# Mutating a minibinder against a ribosomal subunit interface protein

The binder covers the face of a β-sheet and part of a neighbouring helix on a ribosomal subunit interface protein from the Bacteroidota/Chlorobiota group. This surface mixes acidic and basic side chains with small polar and hydrophobic ones. All structures and outcomes here come from computer prediction, and none has been measured in an experiment.

Target sequence: MTTEVTFRHFDAKKHPTLHDMALESADKFTQYHSTILSTHVEFTNEPEEKVVEFRVNANGKVVVASDNTDDFKKSLAGAEDKMIRQLKKLKTKTNNHDHERFAPETDKPEF

Starting binder, 77 residues: DREIERLAEALDGNPRRATEYLAGPGGSRVFWRILRLAKRTKDPERRRRYYRVLAVYIRNYPGFDDKSAKRVRRELQ

Backbone model:
């Protein structure tokens, strides 16, 4: 898994905790999907908006979440929640049947 | 502001190009800027054009932001 963090329109050194928080969010996403290939986090400083974007490649499917508030930490938390919600939806479609014991049958040849 | 207005107008008539432009990295940043523009636009025709561009993004990323999706749907009714 590769995590990349980008800061736009501000000095990342003035916000040292944001980078660490972004890495924590990226790590948390791996708890909700088994195959996360990459995570990109972008912080953008606008005069009235602190914008956070997550772009996650989950096994070839790119999922995007973003939030903008007056505070980067709030925006990060909001975008994180939106991303987790989407990753959970992808996982519910993945039901591995490696221990299905109620006697599944082969009904017919597949053509 | 003038740059984002020109971009929104160029994308409105071309849903394939709007899809390609908004799908890449930083596309949500463009989404938020166009949304801000749309909210402050009083001319009904221009306002609807901007919300139509935002609808393209929402179709590509439906879970992106539920609040914005509701607003876009409301504004385009």
């Amino acid at each position: 898994m590769t995590t990349e963090v980008t800061f736009r329109h501000f000095d990342a050194k003035k916000h040292p905790t944001l980078h660490d928080m972004a890495l924590e969010s990226a790590d948390k996403f791996t708890q909700y999907h088994s195959t996360i290939l990459s995570t990109h986090v972008e912080f953008t400083n606008e005069p009235e908006e602190k914008v956070v974007e997550f772009r996650v490649n989950a096994n070839g499917k790119v999922v995007v979440a973003s939030d903008n508030t007056d505070d980067f930490k709030k925006s990060l938390a909001g975008a994180e929640d939106k991303m987790i919600r989407q990753l959970k939806k992808l996982k519910t479609k993945t039901n591995n049947h490696d221990h299905e014991r109620f006697a599944p049958e082969t009904d017919k040849p597949e053509f | 502001d003038r740059e984002i207005e020109r971009l929104a107008e160029a994308l409105d008539g071309n849903p394939r190009r709007a899809t390609e432009y908004l799908a890449g990295p930083g596309g949500s940043r463009v989404f938020w800027r166009i949304l801000r523009l749309a909210k402050r636009t009083k001319d009904p025709e221009r306002r609807r054009r901007y919300y139509r561009v935002l609808a393209v993004y929402i179709r590509n990323y439906p879970g992106f932001d539920d609040k914005s999706a509701k607003r876009v749907r409301r504004e385009l009714q």

Each design adds a mutation to the baseline, the best binder so far, and is compared with it.

## Across the target's sheet

F64V is predicted to be strongly deleterious. The binder's F64, in a loop, packs against the target's V64, A65 and S66, and with valine the model cannot place the binder reliably. A short, branched side chain probably covers too little of this strand.

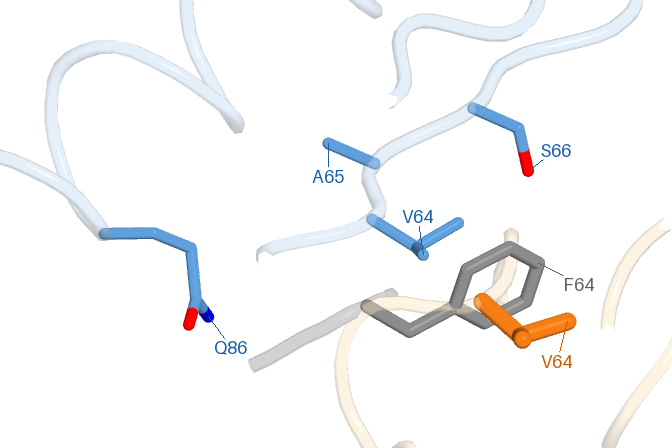
F64V beside the target's V64, A65, S66 and Q86, with the old side chain gray, the new one orange and target residues blue. Dashes in these pictures mark polar contacts in a single prediction; some don't hold up in repeat predictions, and the text doesn't count them.

With S28L, the modelled interface deteriorates sharply. The binder's S28, in helix 3, rests against the target's E53 and hydrogen bonds to it through both backbone and side chain. The leucine design has no dependable pose, perhaps because its added bulk crowds this close approach.

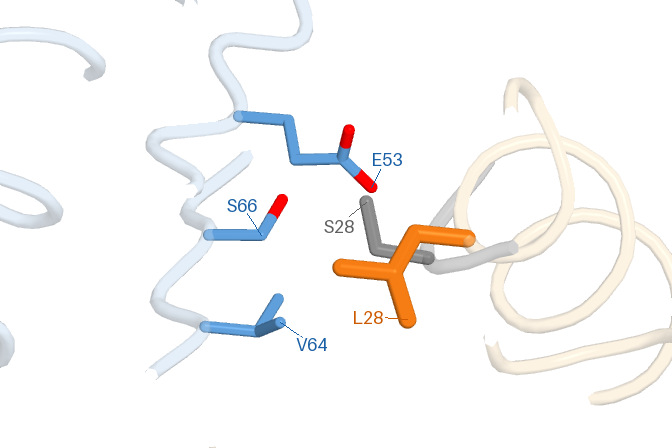
S28L laid onto the baseline pose, with the target's E53, V64 and S66.

P25Q is predicted to be neutral. The binder's loop proline packs on the target's R55, while glutamine finds no lasting partner. Backbone hydrogen bonds from the binder's G24 and G26 to the target's R55 and E53 also disappear, as does the salt bridge from binder R29 to target E42. The contacts do not explain why this costs so little.

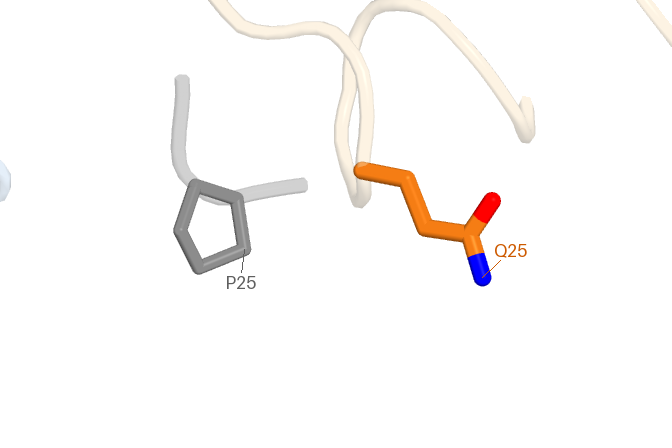
P25Q, with the old binder laid onto the new pose and no target residue near enough to draw.

R29F also makes little difference in silico. In helix 3, the binder's R29 pairs with the target's E42 and packs on T44 and R8, despite sharing R8's positive charge. Phenylalanine lies against the target's T44 and E46, and binder P25 leaves target R55. Relief from repulsion may offset the lost salt bridge. The starting binder remains the baseline.

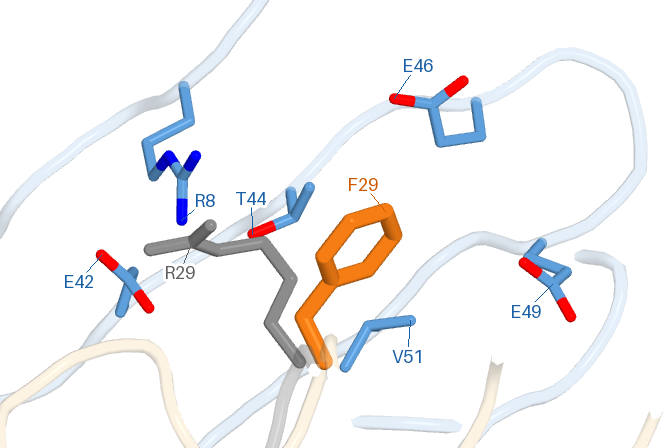
R29F among the target's R8, E42, T44, E46, E49 and V51.

## Helix 3 and the loop before helix 5

W32H underperforms in silico. The binder's W32, in helix 3, hydrogen bonds to the target's S66 and packs on S66 and N68. Histidine can also donate a hydrogen bond, but leaves the pose uncertain, suggesting that tryptophan's broad ring matters.

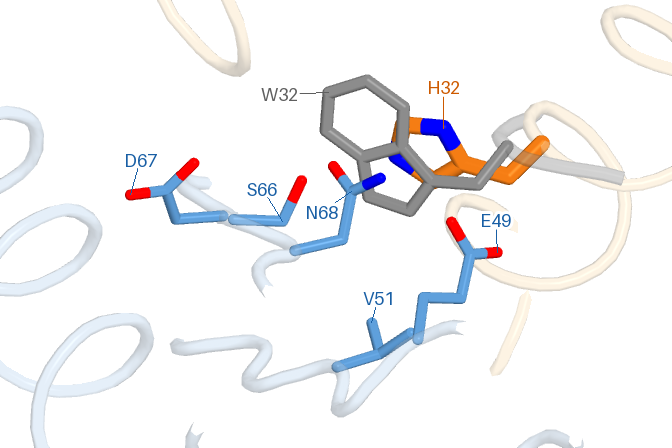
W32H with the target's E49, V51, S66, D67 and N68.

D65N is predicted to destabilize the complex. The binder's loop residue D65 forms a salt bridge with K82 on the target's helix, and the asparagine design cannot be placed with confidence. Asparagine keeps nearly the same shape, so the missing charge is the likely cause.

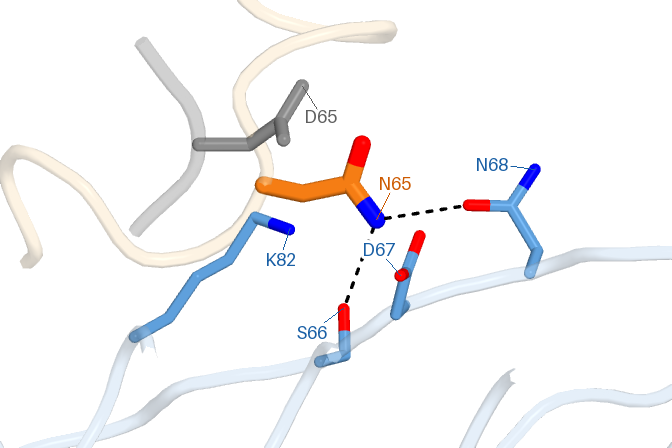
D65N near the target's S66, D67, N68 and K82.

S28R is predicted to be highly deleterious. Arginine might seem a natural partner for the target's E53, which the serine contacts, yet no reliable arrangement emerges. As with leucine, lack of room is a plausible reason, and a complementary charge does not make up for it.

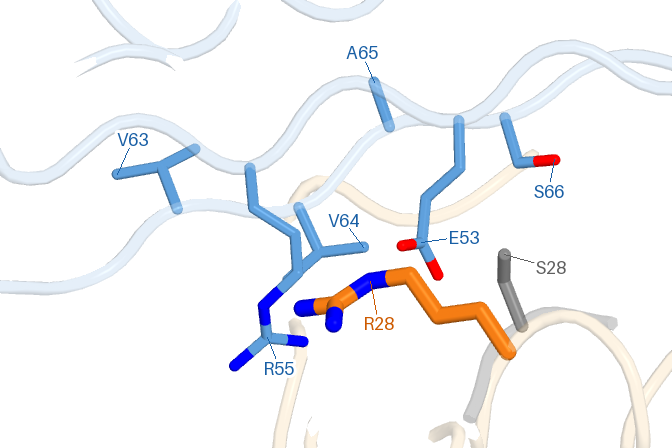
S28R laid onto the baseline pose, with the target's E53, R55, V63, V64, A65 and S66.

F64Q underperforms by a wide margin in silico. Glutamine replaces the ring lying on the target's V64, A65 and S66 with a flexible polar chain, and the pose becomes uncertain. Together with the valine result, this suggests that the position needs both size and hydrophobic surface.

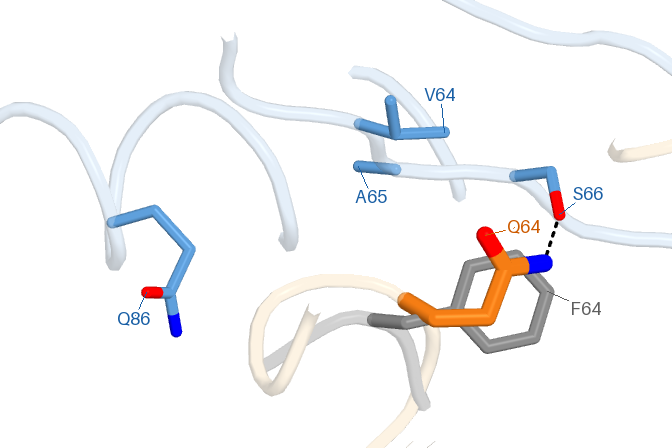
F64Q beside the target's V64, A65, S66 and Q86.

With S28A, the modelled interface improves. Alanine gives up the side-chain hydrogen bond to the target's E53 but keeps the backbone bond and the packing. Elsewhere, binder D66 loses its salt bridge to target R85. Given the leucine and arginine results, small size appears to matter more than the hydroxyl, and alanine's preference for helices may also help. S28A joins the baseline.

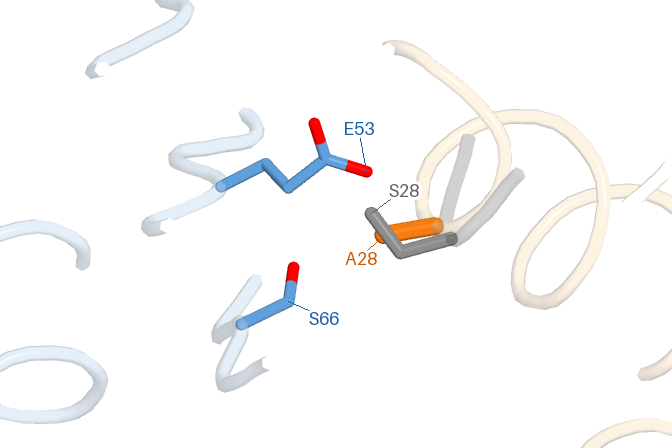
S28A next to the target's E53 and S66.

## The loop into helix 3 and its neighbours

G26Y is predicted to destabilize the complex severely. The backbone of the binder's G26 hydrogen bonds to the target's E53, whereas tyrosine holds no steady contact. The binder's G24 and P25 also let go of target R55, and its G27 loses a backbone bond that the baseline makes to target E53. Glycine probably permits a loop shape that a bulky residue cannot adopt.

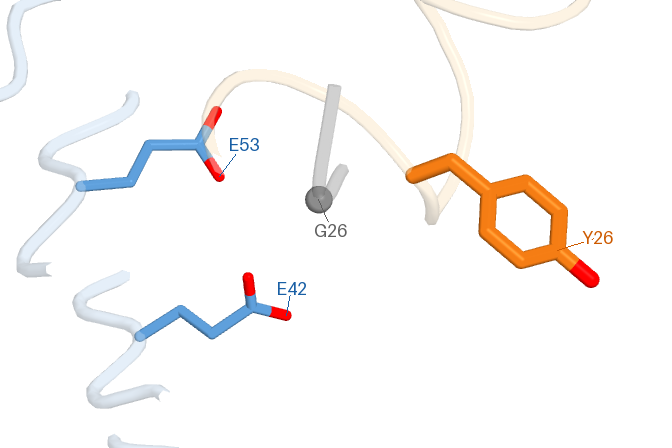
G26Y with the target's E42 and E53.

P25D is predicted to be deleterious. Aspartate replaces the packing on the target's R55 with only a glancing contact to R8. The bond from binder G27 to target E53 and the bridge from binder R29 to target E42 are both lost. Since glutamine was tolerated, though on the earlier baseline, the trouble may be a negative charge near the target's glutamates.

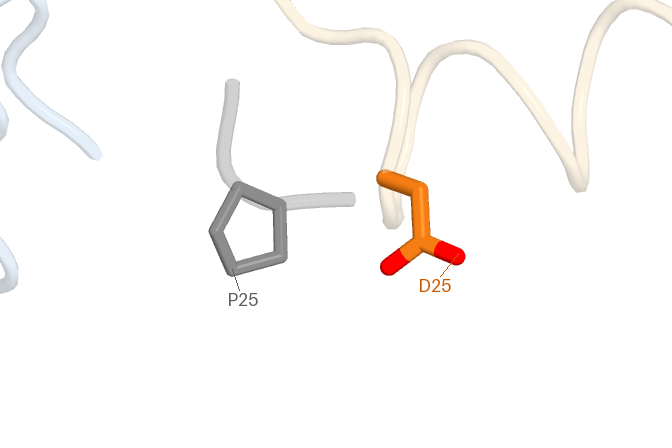
P25D, with the old binder laid onto the new pose and no target residue within drawing range.

The modelled interface deteriorates with R29M. Methionine trades arginine's contacts with the target's R8, E42 and T44 for packing on E46. The binder's G26 gains a backbone bond to target E42, while its G27 loses the one to E53. Removing the clash of charges is evidently not enough, and methionine may compensate less well than phenylalanine, which also covered target T44.

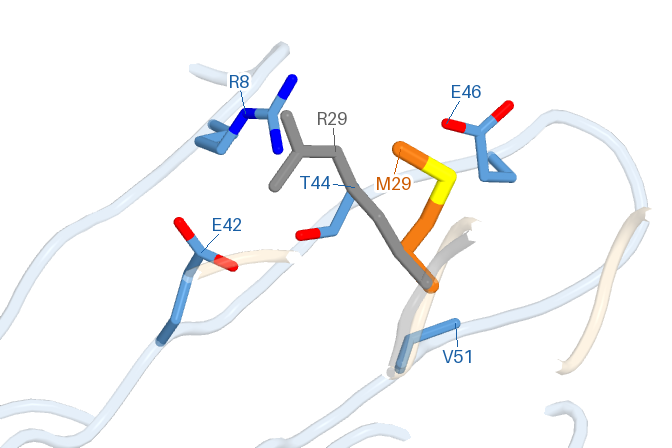
R29M among the target's R8, E42, T44, E46 and V51.

W32R is predicted to be strongly deleterious. Without the ring against the target's S66 and N68, the model again settles on no trustworthy pose. Arginine, like histidine, offers hydrogen bond donors, so the shared shortcoming is probably the loss of a large, rigid packing surface.

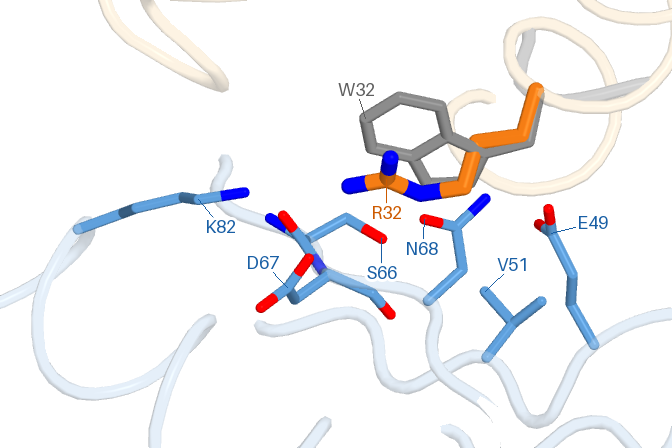
W32R laid onto the baseline pose, with the target's E49, V51, S66, D67, N68 and K82.

## Around the target's R55 and V64

L22W outperforms the baseline in silico. The binder's L22, in helix 2, has no consistent target contact, and tryptophan only grazes the target's R55, while binder P25 stops packing there. These contacts do not account for the gain, which might arise within the binder's own fold. L22W is carried forward alongside S28A.

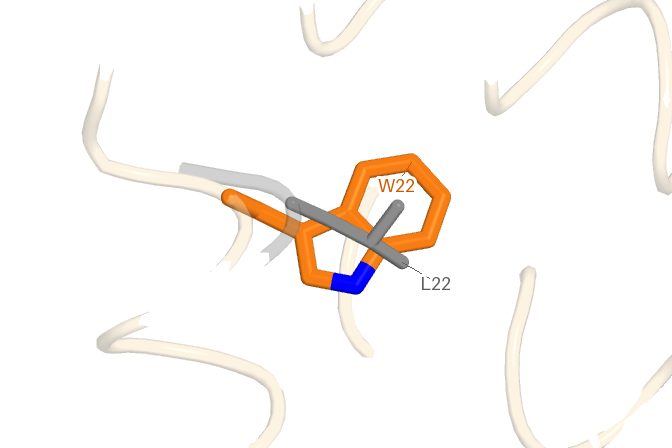
L22W, with no target residue close enough to show.

G24Q is predicted to be beneficial. The binder's loop glycine makes a backbone hydrogen bond to the target's R55, which glutamine merely brushes, and binder R29 loses its bridge to target E42. Again the contacts offer no clear explanation, although replacing glycine can make a loop less flexible. G24Q enters the baseline.

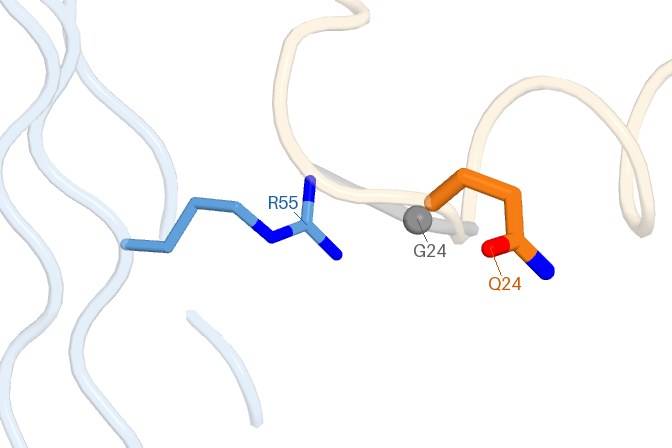
G24Q beside the target's R55.

Y57R is predicted to destabilize the complex greatly. The binder's Y57, in helix 4, only lightly touches the target's E53 and V64, yet arginine leaves the pose unresolved. The ring may support the binder's interface from behind, or the new charge may sit badly near the target's R55.

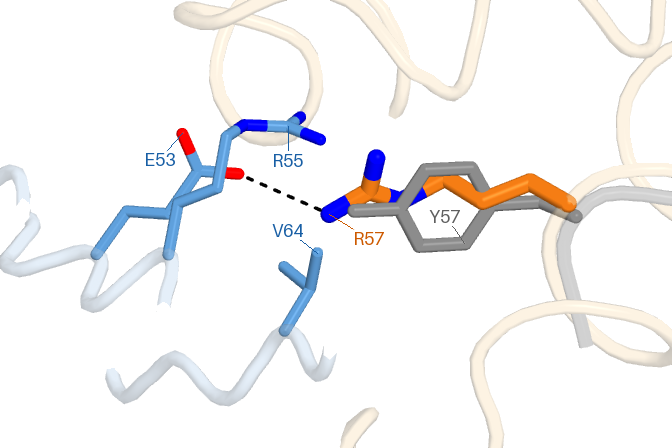
Y57R with the target's E53, R55 and V64.

## What this target wants

The best design combines L22W+G24Q+S28A. It far outperforms the starting binder in silico, and its interface is modelled with confidence.

Final binder: DREIERLAEALDGNPRRATEYWAQPGGARVFWRILRLAKRTKDPERRRRYYRVLAVYIRNYPGFDDKSAKRVRRELQ

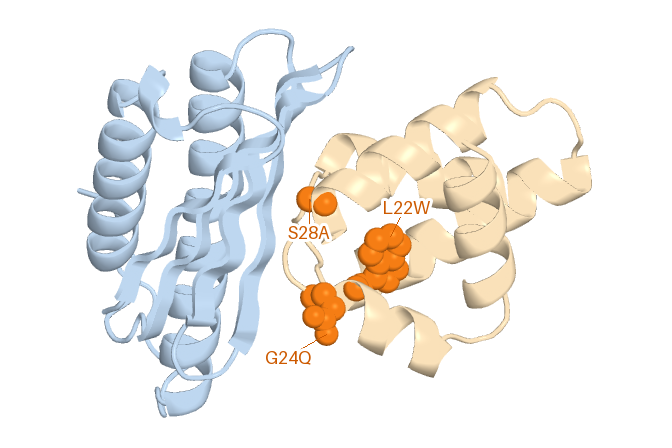
The final complex, with the target pale blue, the binder pale orange and the mutated side chains as orange spheres.

The predictions favor a close backbone approach to the target's sheet. In the final model, the binder's G26, G27 and A28 all hydrogen bond through their backbones to target E53. Its A23 does likewise with target R55, against which binder P25 packs once more. Glycine suits binder position 26 and alanine suits 28, while tryptophan at 22 and glutamine at 24 help despite little direct contact.

Large aromatic side chains are favored as anchors: binder W32 on the target's S66 and N68, and binder F64 along the target's V64, A65 and S66. The binder's Y57 is also worth keeping.

Around these anchors, the predictions favor an acidic residue at binder position 65, facing target K82. Binder R29 now pairs with target E46, though phenylalanine was tolerated in its place. The final model also has binder R36 bridging to target E48 and E49, binder Y61 on target V64, and the backbone of binder G63 bonded to target Q86, but these positions are untested.

The changes to avoid in the binder, according to the predictions, are bulk at 26 or 28, smaller or more polar replacements at 32 or 64, and loss of the charge at 65. Aspartate at 25, methionine at 29 and arginine at 57 are disfavored too.